Mutating a nanobody against a bacterial DUF493 protein

The target is a bacterial DUF493 domain-containing protein: MDEKKLNQLKAVLDETMEWPSPYVFKFIVPVDQKESLIALVGDADVSFRPSKKGNYMSITVKKHLQSSEDVITIYLRVSSIEGIISL

The starting binder, a nanobody numbered sequentially along its chain, is: QVQLVESGGGSVQAGGSLRLSCAASGNTAILLAMGWFRQGPGKEREGVASINLLSGKTYYTDSVKGRFTISQDNAKNTIYLQMNSLKPEDTAMYFCAGPDLFFVDGIIGDDYEYWGRGTQVTVSS

This is the structural model for those sequences.
């Protein structure tokens, strides 16, 4: 895990946003990992759009978060999904 | 904003190798993933490989597994695509792409916001 990248992202989030705040994640996952992603992001407003070829799914997760640490926590948690692309 | 610039394309004989680079500049802290896409003559654009810039995890389309390797150098804000055992079918314009972390509601119908201009790879038999 790249701690320098994580610290840079956290600094940008804290500089540009006030917390608590609504936050939107967008992920691209293989279709067979949809349920895994839903389980990992927790209680959130989730919407889906299949890719043009149908092999992947674009997933938008809207979640009210308390801090930039919550953002980082979710990115780390979902990073366990094989083939996930964070947007 | 983020700018992506590809380099390293060219012409090579079948069986040869090329290494593509994609340098990111601007507000690169918001790039959490990057990928390579390609579009061959008369074909739709397809994903080739992607990398999660936090975890280092990689993904490859089936047709390039074992032949192509994506990697990153976060100190240089650059990703690479090492392409080995090239085939004529690999001939395409290769694009680097990355998502926009802060674009909230306006997912514009595509999965990636930032795109480079592309670099041509031509593999002759």
């Amino acid at each position: 895990m790249d701690e320098k990248k994580l610290n840079q992202l956290k600094a940008v989030l804290d500089e540009t946003m006030e917390w608590p705040s609504p936050y939107v994640f967008k992920f691209i996952v293989p279709v067979d990992q949809k349920e895994s992603l839903i389980a990992l992001v927790g209680d959130a407003d989730v919407s889906f759009r299949p890719s043009k070829k149908g092999n992947y799914m674009s997933i938008t997760v809207k979640k009210h978060l308390q801090s930039s640490e919550d953002v980082i926590t979710i990115y780390l948690r979902v990073s366990s999904i094989e083939g996930i692309i964070s947007l | 904003q983020v700018q992506l610039v590809e380099s390293g394309g060219g012409s090579v004989q079948a069986g040869g190798s090329l290494r593509l680079s994609c340098a990111a500049s601007g507000n690169t802290a918001i790039l959490l993933a990057m990928g390579w896409f390609r579009q061959g003559p008369g074909k739709e654009r397809e994903g080739v490989a992607s990398i999660n810039l936090l975890s280092g995890k990689t993904y490859y389309t089936d047709s390039v597994k074992g032949r192509f390797t994506i990697s990153q150098d976060n100190a240089k804000n650059t990703i690479y695509l090492q392409m080995n055992s090239l085939k004529p079918e690999d001939t395409a314009m290769y694009f680097c792409a990355g998502p926009d972390l802060f674009f909230v509601d306006g997912i514009i119908g595509d999965d990636y916001e930032y795109w480079g201009r592309g670099t041509q790879v031509t593999v002759s038999s």

Nothing here has been assayed; all structures and effects on binding are a model's predictions.

Should the binder carry A33N and I107F, as in the first trial, its predicted affinity holds about steady. In the starting design, Ala33 only grazes target Ile85 and Ser86, and Ile107 rests against target Lys26. The variant cannot be placed reliably, so its contacts offer no explanation. The starting design remains the reference, the best design so far.

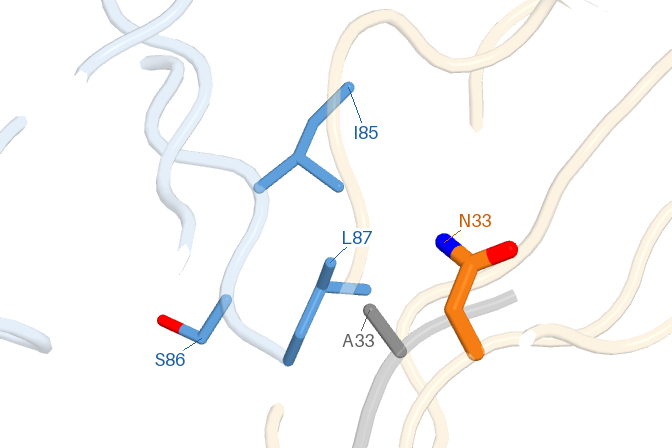
A33N with target Ile85, Ser86 and Leu87; the old side chain is gray, the new one orange and target residues blue. Each close-up shows one of several predicted models, with close polar atoms joined by dashes; the description keeps to bonds found in a majority of the models.

If A29T, P99M and D111L are introduced, binding is expected to weaken. Binder Ala29 and Pro99 touch target Gln8 and Leu87 respectively, while Asp111 forms salt bridges with target Lys26 and Arg49. Leucine cannot pair with those charges, a plausible cost, although the variant's placement is uncertain.

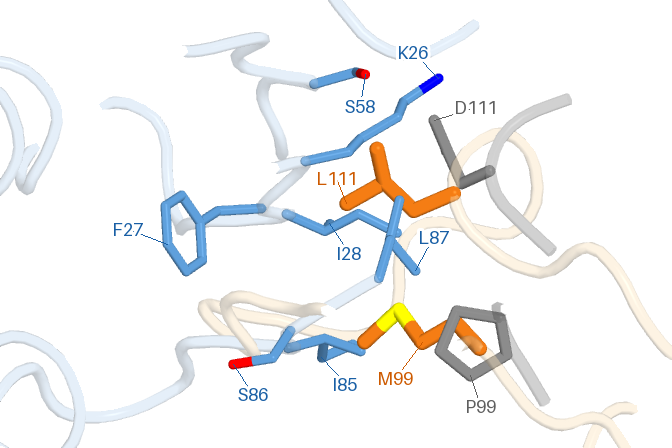
D111L and P99M laid onto the reference pose, with target Lys26, Ser58 and Leu87.

The binder is next changed by I30R, L101A and I107F, and predicted binding improves. In a shifted pose, Arg30 hydrogen-bonds to target Tyr23, which isoleucine's side chain could not do, and Ala101 gives up leucine's contact with target Leu9. Phe107 trades target Lys26 for Ile28, Arg49, Ser51 and Ser58. Its broad ring may help, though it brought no gain alongside A33N. All three mutations are carried forward.

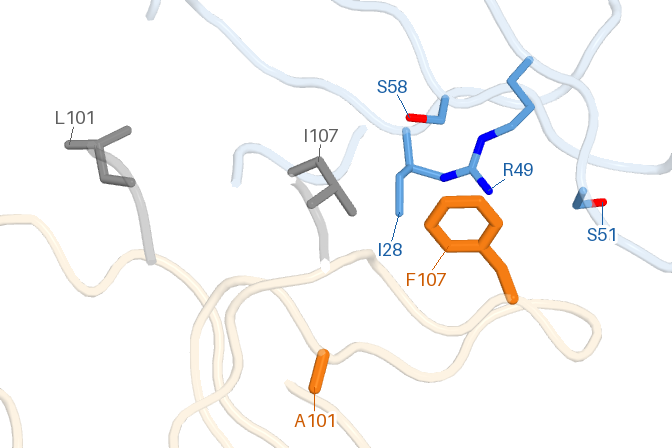
I107F and L101A, the old binder laid onto the new pose, with target Ile28, Arg49, Ser51 and Ser58.

Should this new reference carry L54M, F102I and G106V, its computed affinity falls. Leu54 in CDR2 nestles against target Met1, Lys5 and Leu6; in CDR3, Phe102 covers target Ile85 and Leu87, and Gly106 skims target Lys52. Reshaping these contacts may spoil their fit, but no dependable pose confirms it.

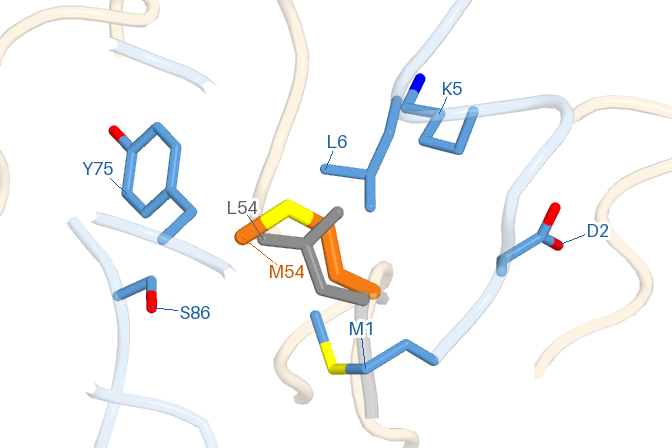
L54M with target Met1, Lys5, Leu6 and Tyr75.

If N52D and F102L are introduced, predicted binding improves greatly. Binder Asn52 hydrogen-bonds to the target backbone at Ile84, whereas Asp52 bonds at Ser86 and lies against Ile85. The smaller Leu102 retains target Leu87, and binder Leu32 regains a contact with target Leu9. A better fit along the target's C-terminal residues may be responsible, and both mutations enter the reference.

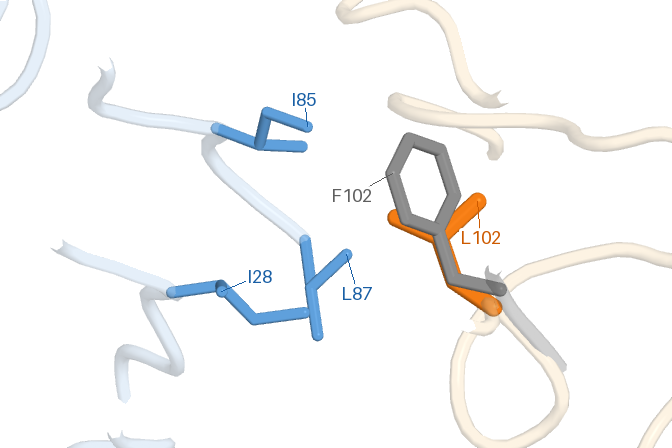
F102L with target Ile28, Ile85 and Leu87.

The binder is changed by L54D and Y59W. What follows is a large predicted impairment. Leu54 sits among target Met1, Lys5, Leu6 and Tyr75, and binder Tyr59 leans on target Tyr56. Burying aspartate's charge in leucine's place is probably costly, but without a reliable pose the bulkier tryptophan cannot be excluded as a cause.

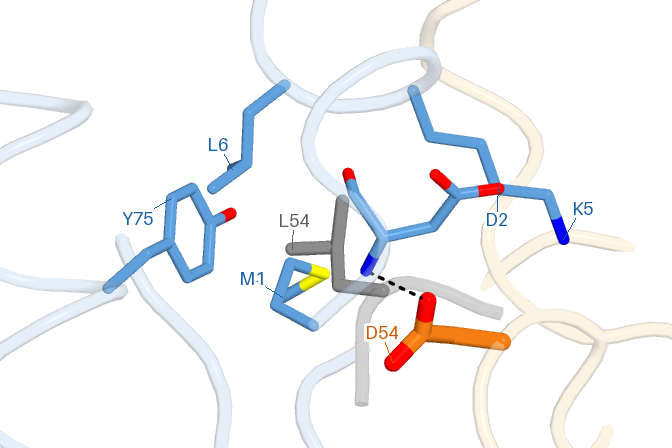
L54D with target Met1, Asp2, Lys5, Leu6 and Tyr75.

Should the binder carry L32F, L54N and K57R, its affinity is expected to fall. Phe32 exchanges target Leu9 for Met1, Lys5 and Ser86. The polar Asn54 keeps only target Met1, and Arg57 lacks lysine's hydrogen bonds to the target backbone at Ser79 and Ile81. New CDR3 contacts apparently fail to compensate for the loosened CDR2.

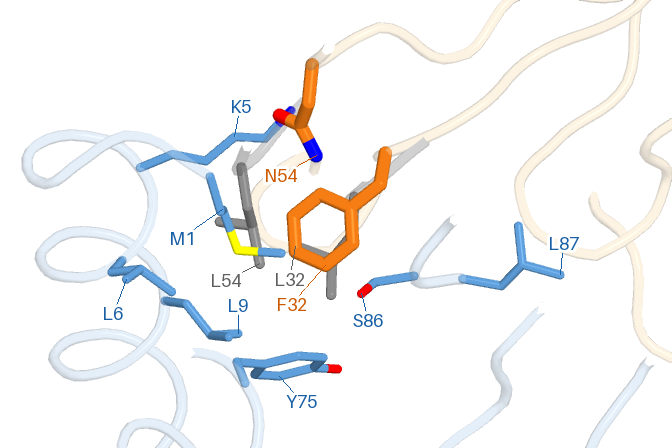
L32F and L54N with target Met1, Lys5, Leu9, Tyr75 and Leu87.

If A29P, R30D and L54E are introduced, modelled binding weakens sharply. In CDR1, Ala29 and Arg30 both lie against Val12 on a target helix. Proline may distort this loop, aspartate reverses a charge, and Glu54 puts another charge where leucine was packed. These remain conjectures, since the variant has no trustworthy pose.

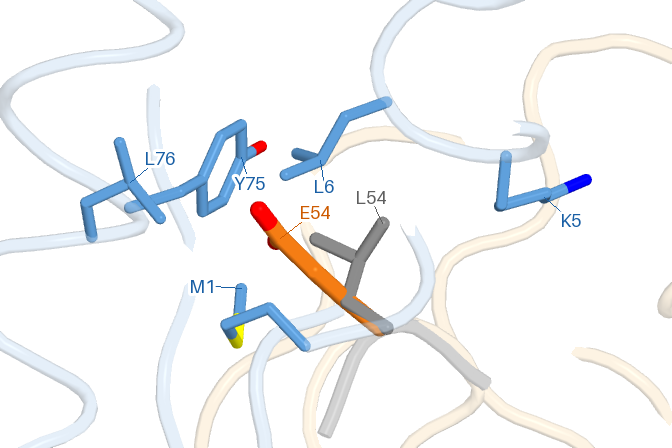
L54E laid onto the reference pose, with target Met1, Lys5, Leu6 and Tyr75.

The binder is changed by S50D and K57R, and a large predicted enhancement follows. Ser50 hardly reaches the target, but in a shifted pose Asp50 forms a salt bridge with target Lys53, which binder Tyr59 now also touches. Arg57 lies along target Gly83 and Ile84 and hydrogen-bonds to the backbone of Ser79 and Ile84, as suits a side chain with several donors. It made no such bonds alongside L32F and L54N, so its value probably depends on context. Both mutations are carried forward.

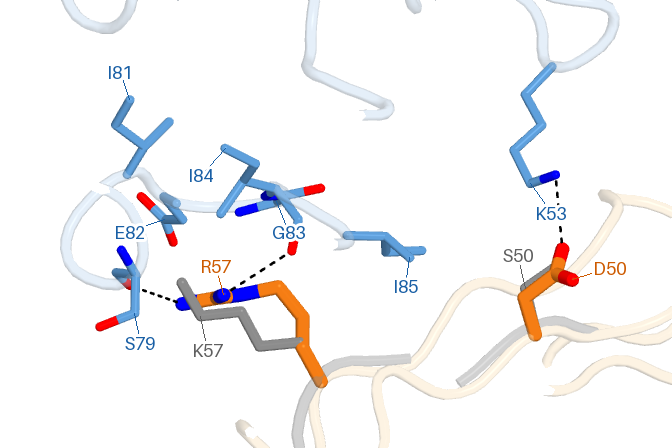
K57R and S50D with target Lys53, Ser79, Gly83 and Ile84.

Should the binder carry the reversions D50S and L102F, its predicted affinity falls. Ser50 loses the salt bridge to target Lys53. Leu102, which in the current reference meets target Leu13, Thr16 and Tyr23, gives way to a ring lying against target Ile28 and Ile85 as the pose shifts. Either change could explain the decline.

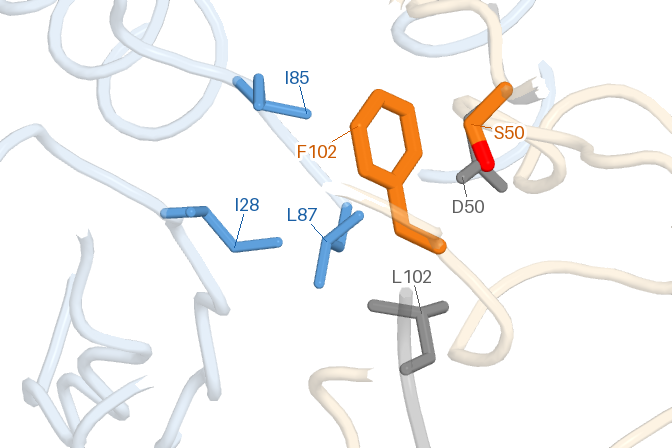
L102F and D50S, the old binder laid onto the new pose, with target Ile28, Ile85 and Leu87.

If Y59R, L102F and F107W are introduced, binding is predicted to weaken. Arg59 keeps target Tyr56 and adds Ile28 and Ile85 but leaves Lys53, perhaps repelled by its like charge. Neither Phe102 nor Trp107 finds a lasting contact, and binder Asp50 loses its salt bridge.

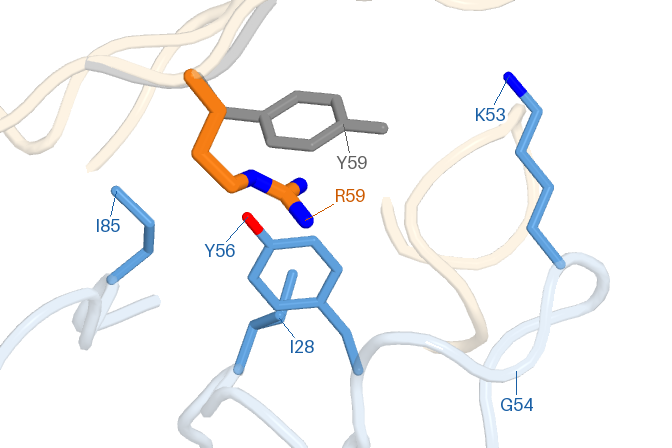
Y59R with target Ile28, Lys53, Tyr56 and Ile85.

The binder is changed by A29L, L54R and F107Y. The computed result is severely impaired binding. Ala29 fits against target Gln8 and Val12, where leucine may be too large, and Arg54 brings a long, charged chain to leucine's niche. Phe107 by now only brushes target Arg49 and Thr60. The variant's pose is too uncertain to apportion the loss.

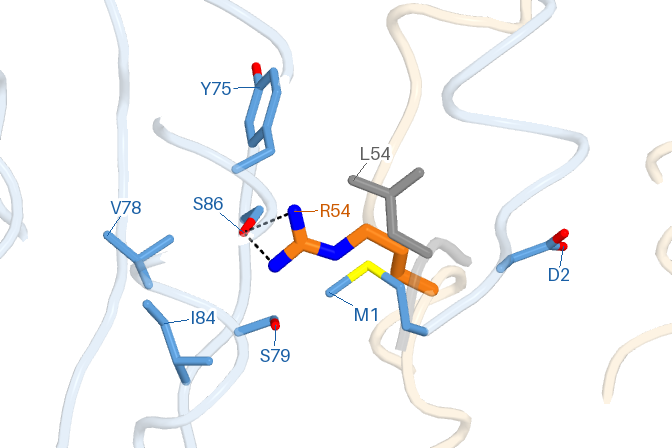
L54R with target Met1, Asp2, Tyr75 and Ser79.

Should the binder carry L31V, D50I and L54F, its modelled affinity falls steeply. Val31 preserves the backbone hydrogen bond to target Lys5. Phe54 keeps most of leucine's contacts but not that with Lys5, and Ile50 cannot pair with target Lys53. The broken salt bridge and the shifted pose are likely contributors.

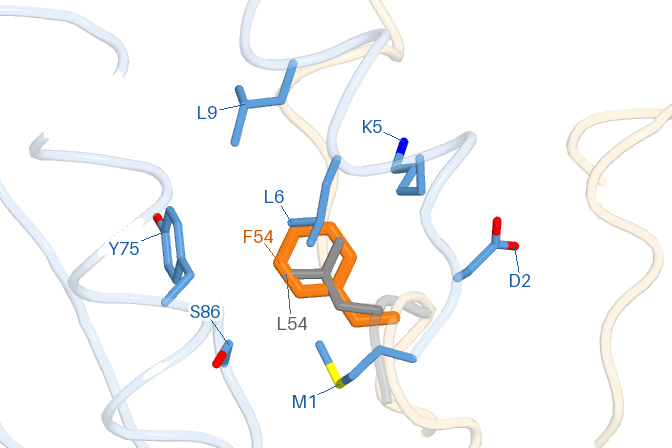
L54F with target Met1, Asp2, Lys5, Leu6 and Tyr75.

If Y59D and F103W are introduced, binding is expected to weaken greatly. Asp59 loses the tyrosine ring's packing against target Lys53 and Tyr56, and Trp103 loses the backbone hydrogen bond that Phe103 makes to target Lys26. The pose moves and binder Asp50 parts from target Lys53, suggesting that a nearby acid cannot stand in for the ring.

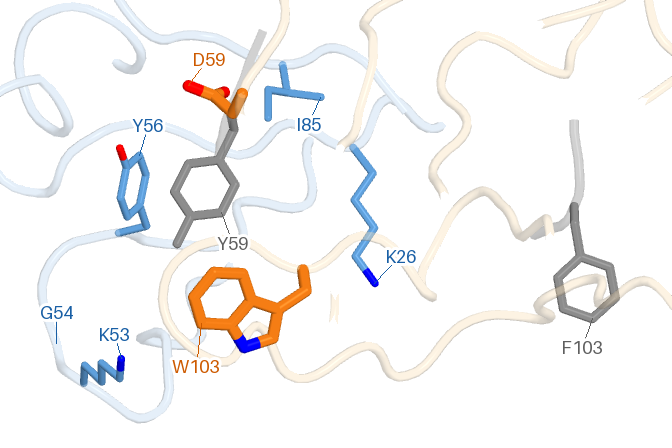
Y59D and F103W with target Lys26, Lys53 and Tyr56.

The binder is changed by L32M and G109P, and predicted binding suffers heavily. Met32 retains leucine's partners, target Leu9, Tyr75 and Leu87, while Pro109 loses only glancing contacts with target Ser58 and Leu87. These local changes explain little. Proline may instead constrain CDR3, as the pose shifts and the binder's Asp50 salt bridge disappears.

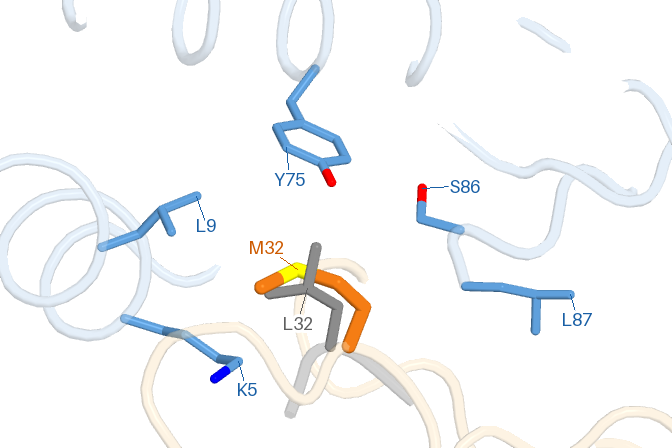
L32M with target Lys5, Leu9, Tyr75 and Leu87.

Should the binder carry R57F and L102H, its computed affinity drops sharply. Phe57 still touches target Gly83 but has no side-chain donors to replace arginine's hydrogen bonds. The more polar His102 leaves target Leu13, Thr16 and Tyr23 for Ile28, Ile85 and Leu87. Both losses plausibly matter.

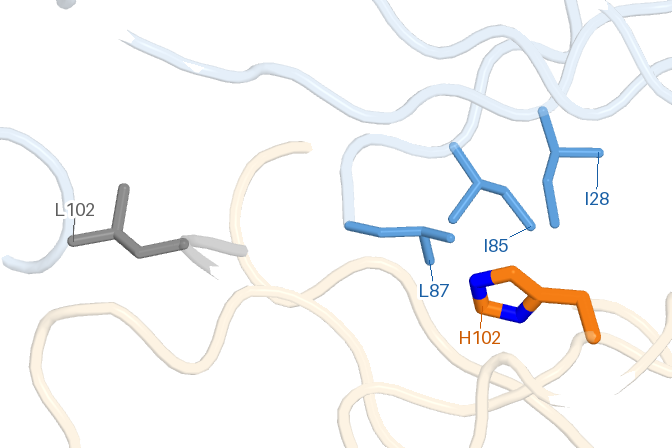
L102H, the old binder laid onto the new pose, with target Ile28, Ile85 and Leu87.

If D52L, L54R and G109N are introduced, predicted binding is far weaker. The binder adopts a different pose: Leu52 lacks the hydrogen bond to target Ser86, Asn109 makes no stable contact, and Arg54 leaves the target's N-terminus for Leu9, Tyr23 and Leu87. The original arrangement seems to have lost its CDR2 anchors.

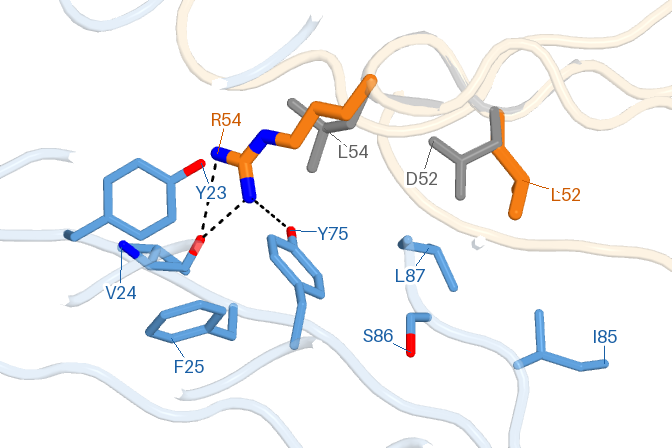
L54R and D52L, the old binder laid onto the new pose, with target Tyr23, Val24, Tyr75 and Leu87.

The best design overall carries I30R, S50D, N52D, K57R, L101A, F102L and I107F. It has a confidently modelled interface and is predicted to bind far better than the start: QVQLVESGGGSVQAGGSLRLSCAASGNTARLLAMGWFRQGPGKEREGVADIDLLSGRTYYTDSVKGRFTISQDNAKNTIYLQMNSLKPEDTAMYFCAGPDALFVDGFIGDDYEYWGRGTQVTVSS

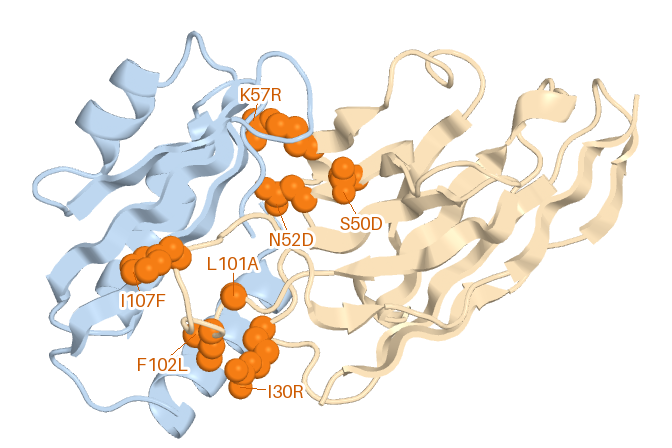
The whole final complex, target pale blue and binder pale orange, with side chains that differ from the start as orange spheres.

Although no mutation was tested alone, the predictions favor a binder anchored through CDR2. They favor leucine at 54 against the target's N-terminus and Tyr75, aspartate at 50 and tyrosine at 59 around target Lys53, and aspartate at 52 and arginine at 57 hydrogen-bonding to the target's C-terminal backbone. Compact aliphatic side chains, binder Ala29, Leu32 and Leu102, suit the target's helical surface from Gln8 to Thr16, while binder Asp111 and Glu113 pair with target Lys52 and Lys26 respectively.

The predictions disfavor variants that replace binder Leu54, notably with a charged residue, put a ring at 102, or introduce proline at 29 or 109. They also repeatedly disfavor changes, even distant in sequence, that pull binder Asp50 away from target Lys53.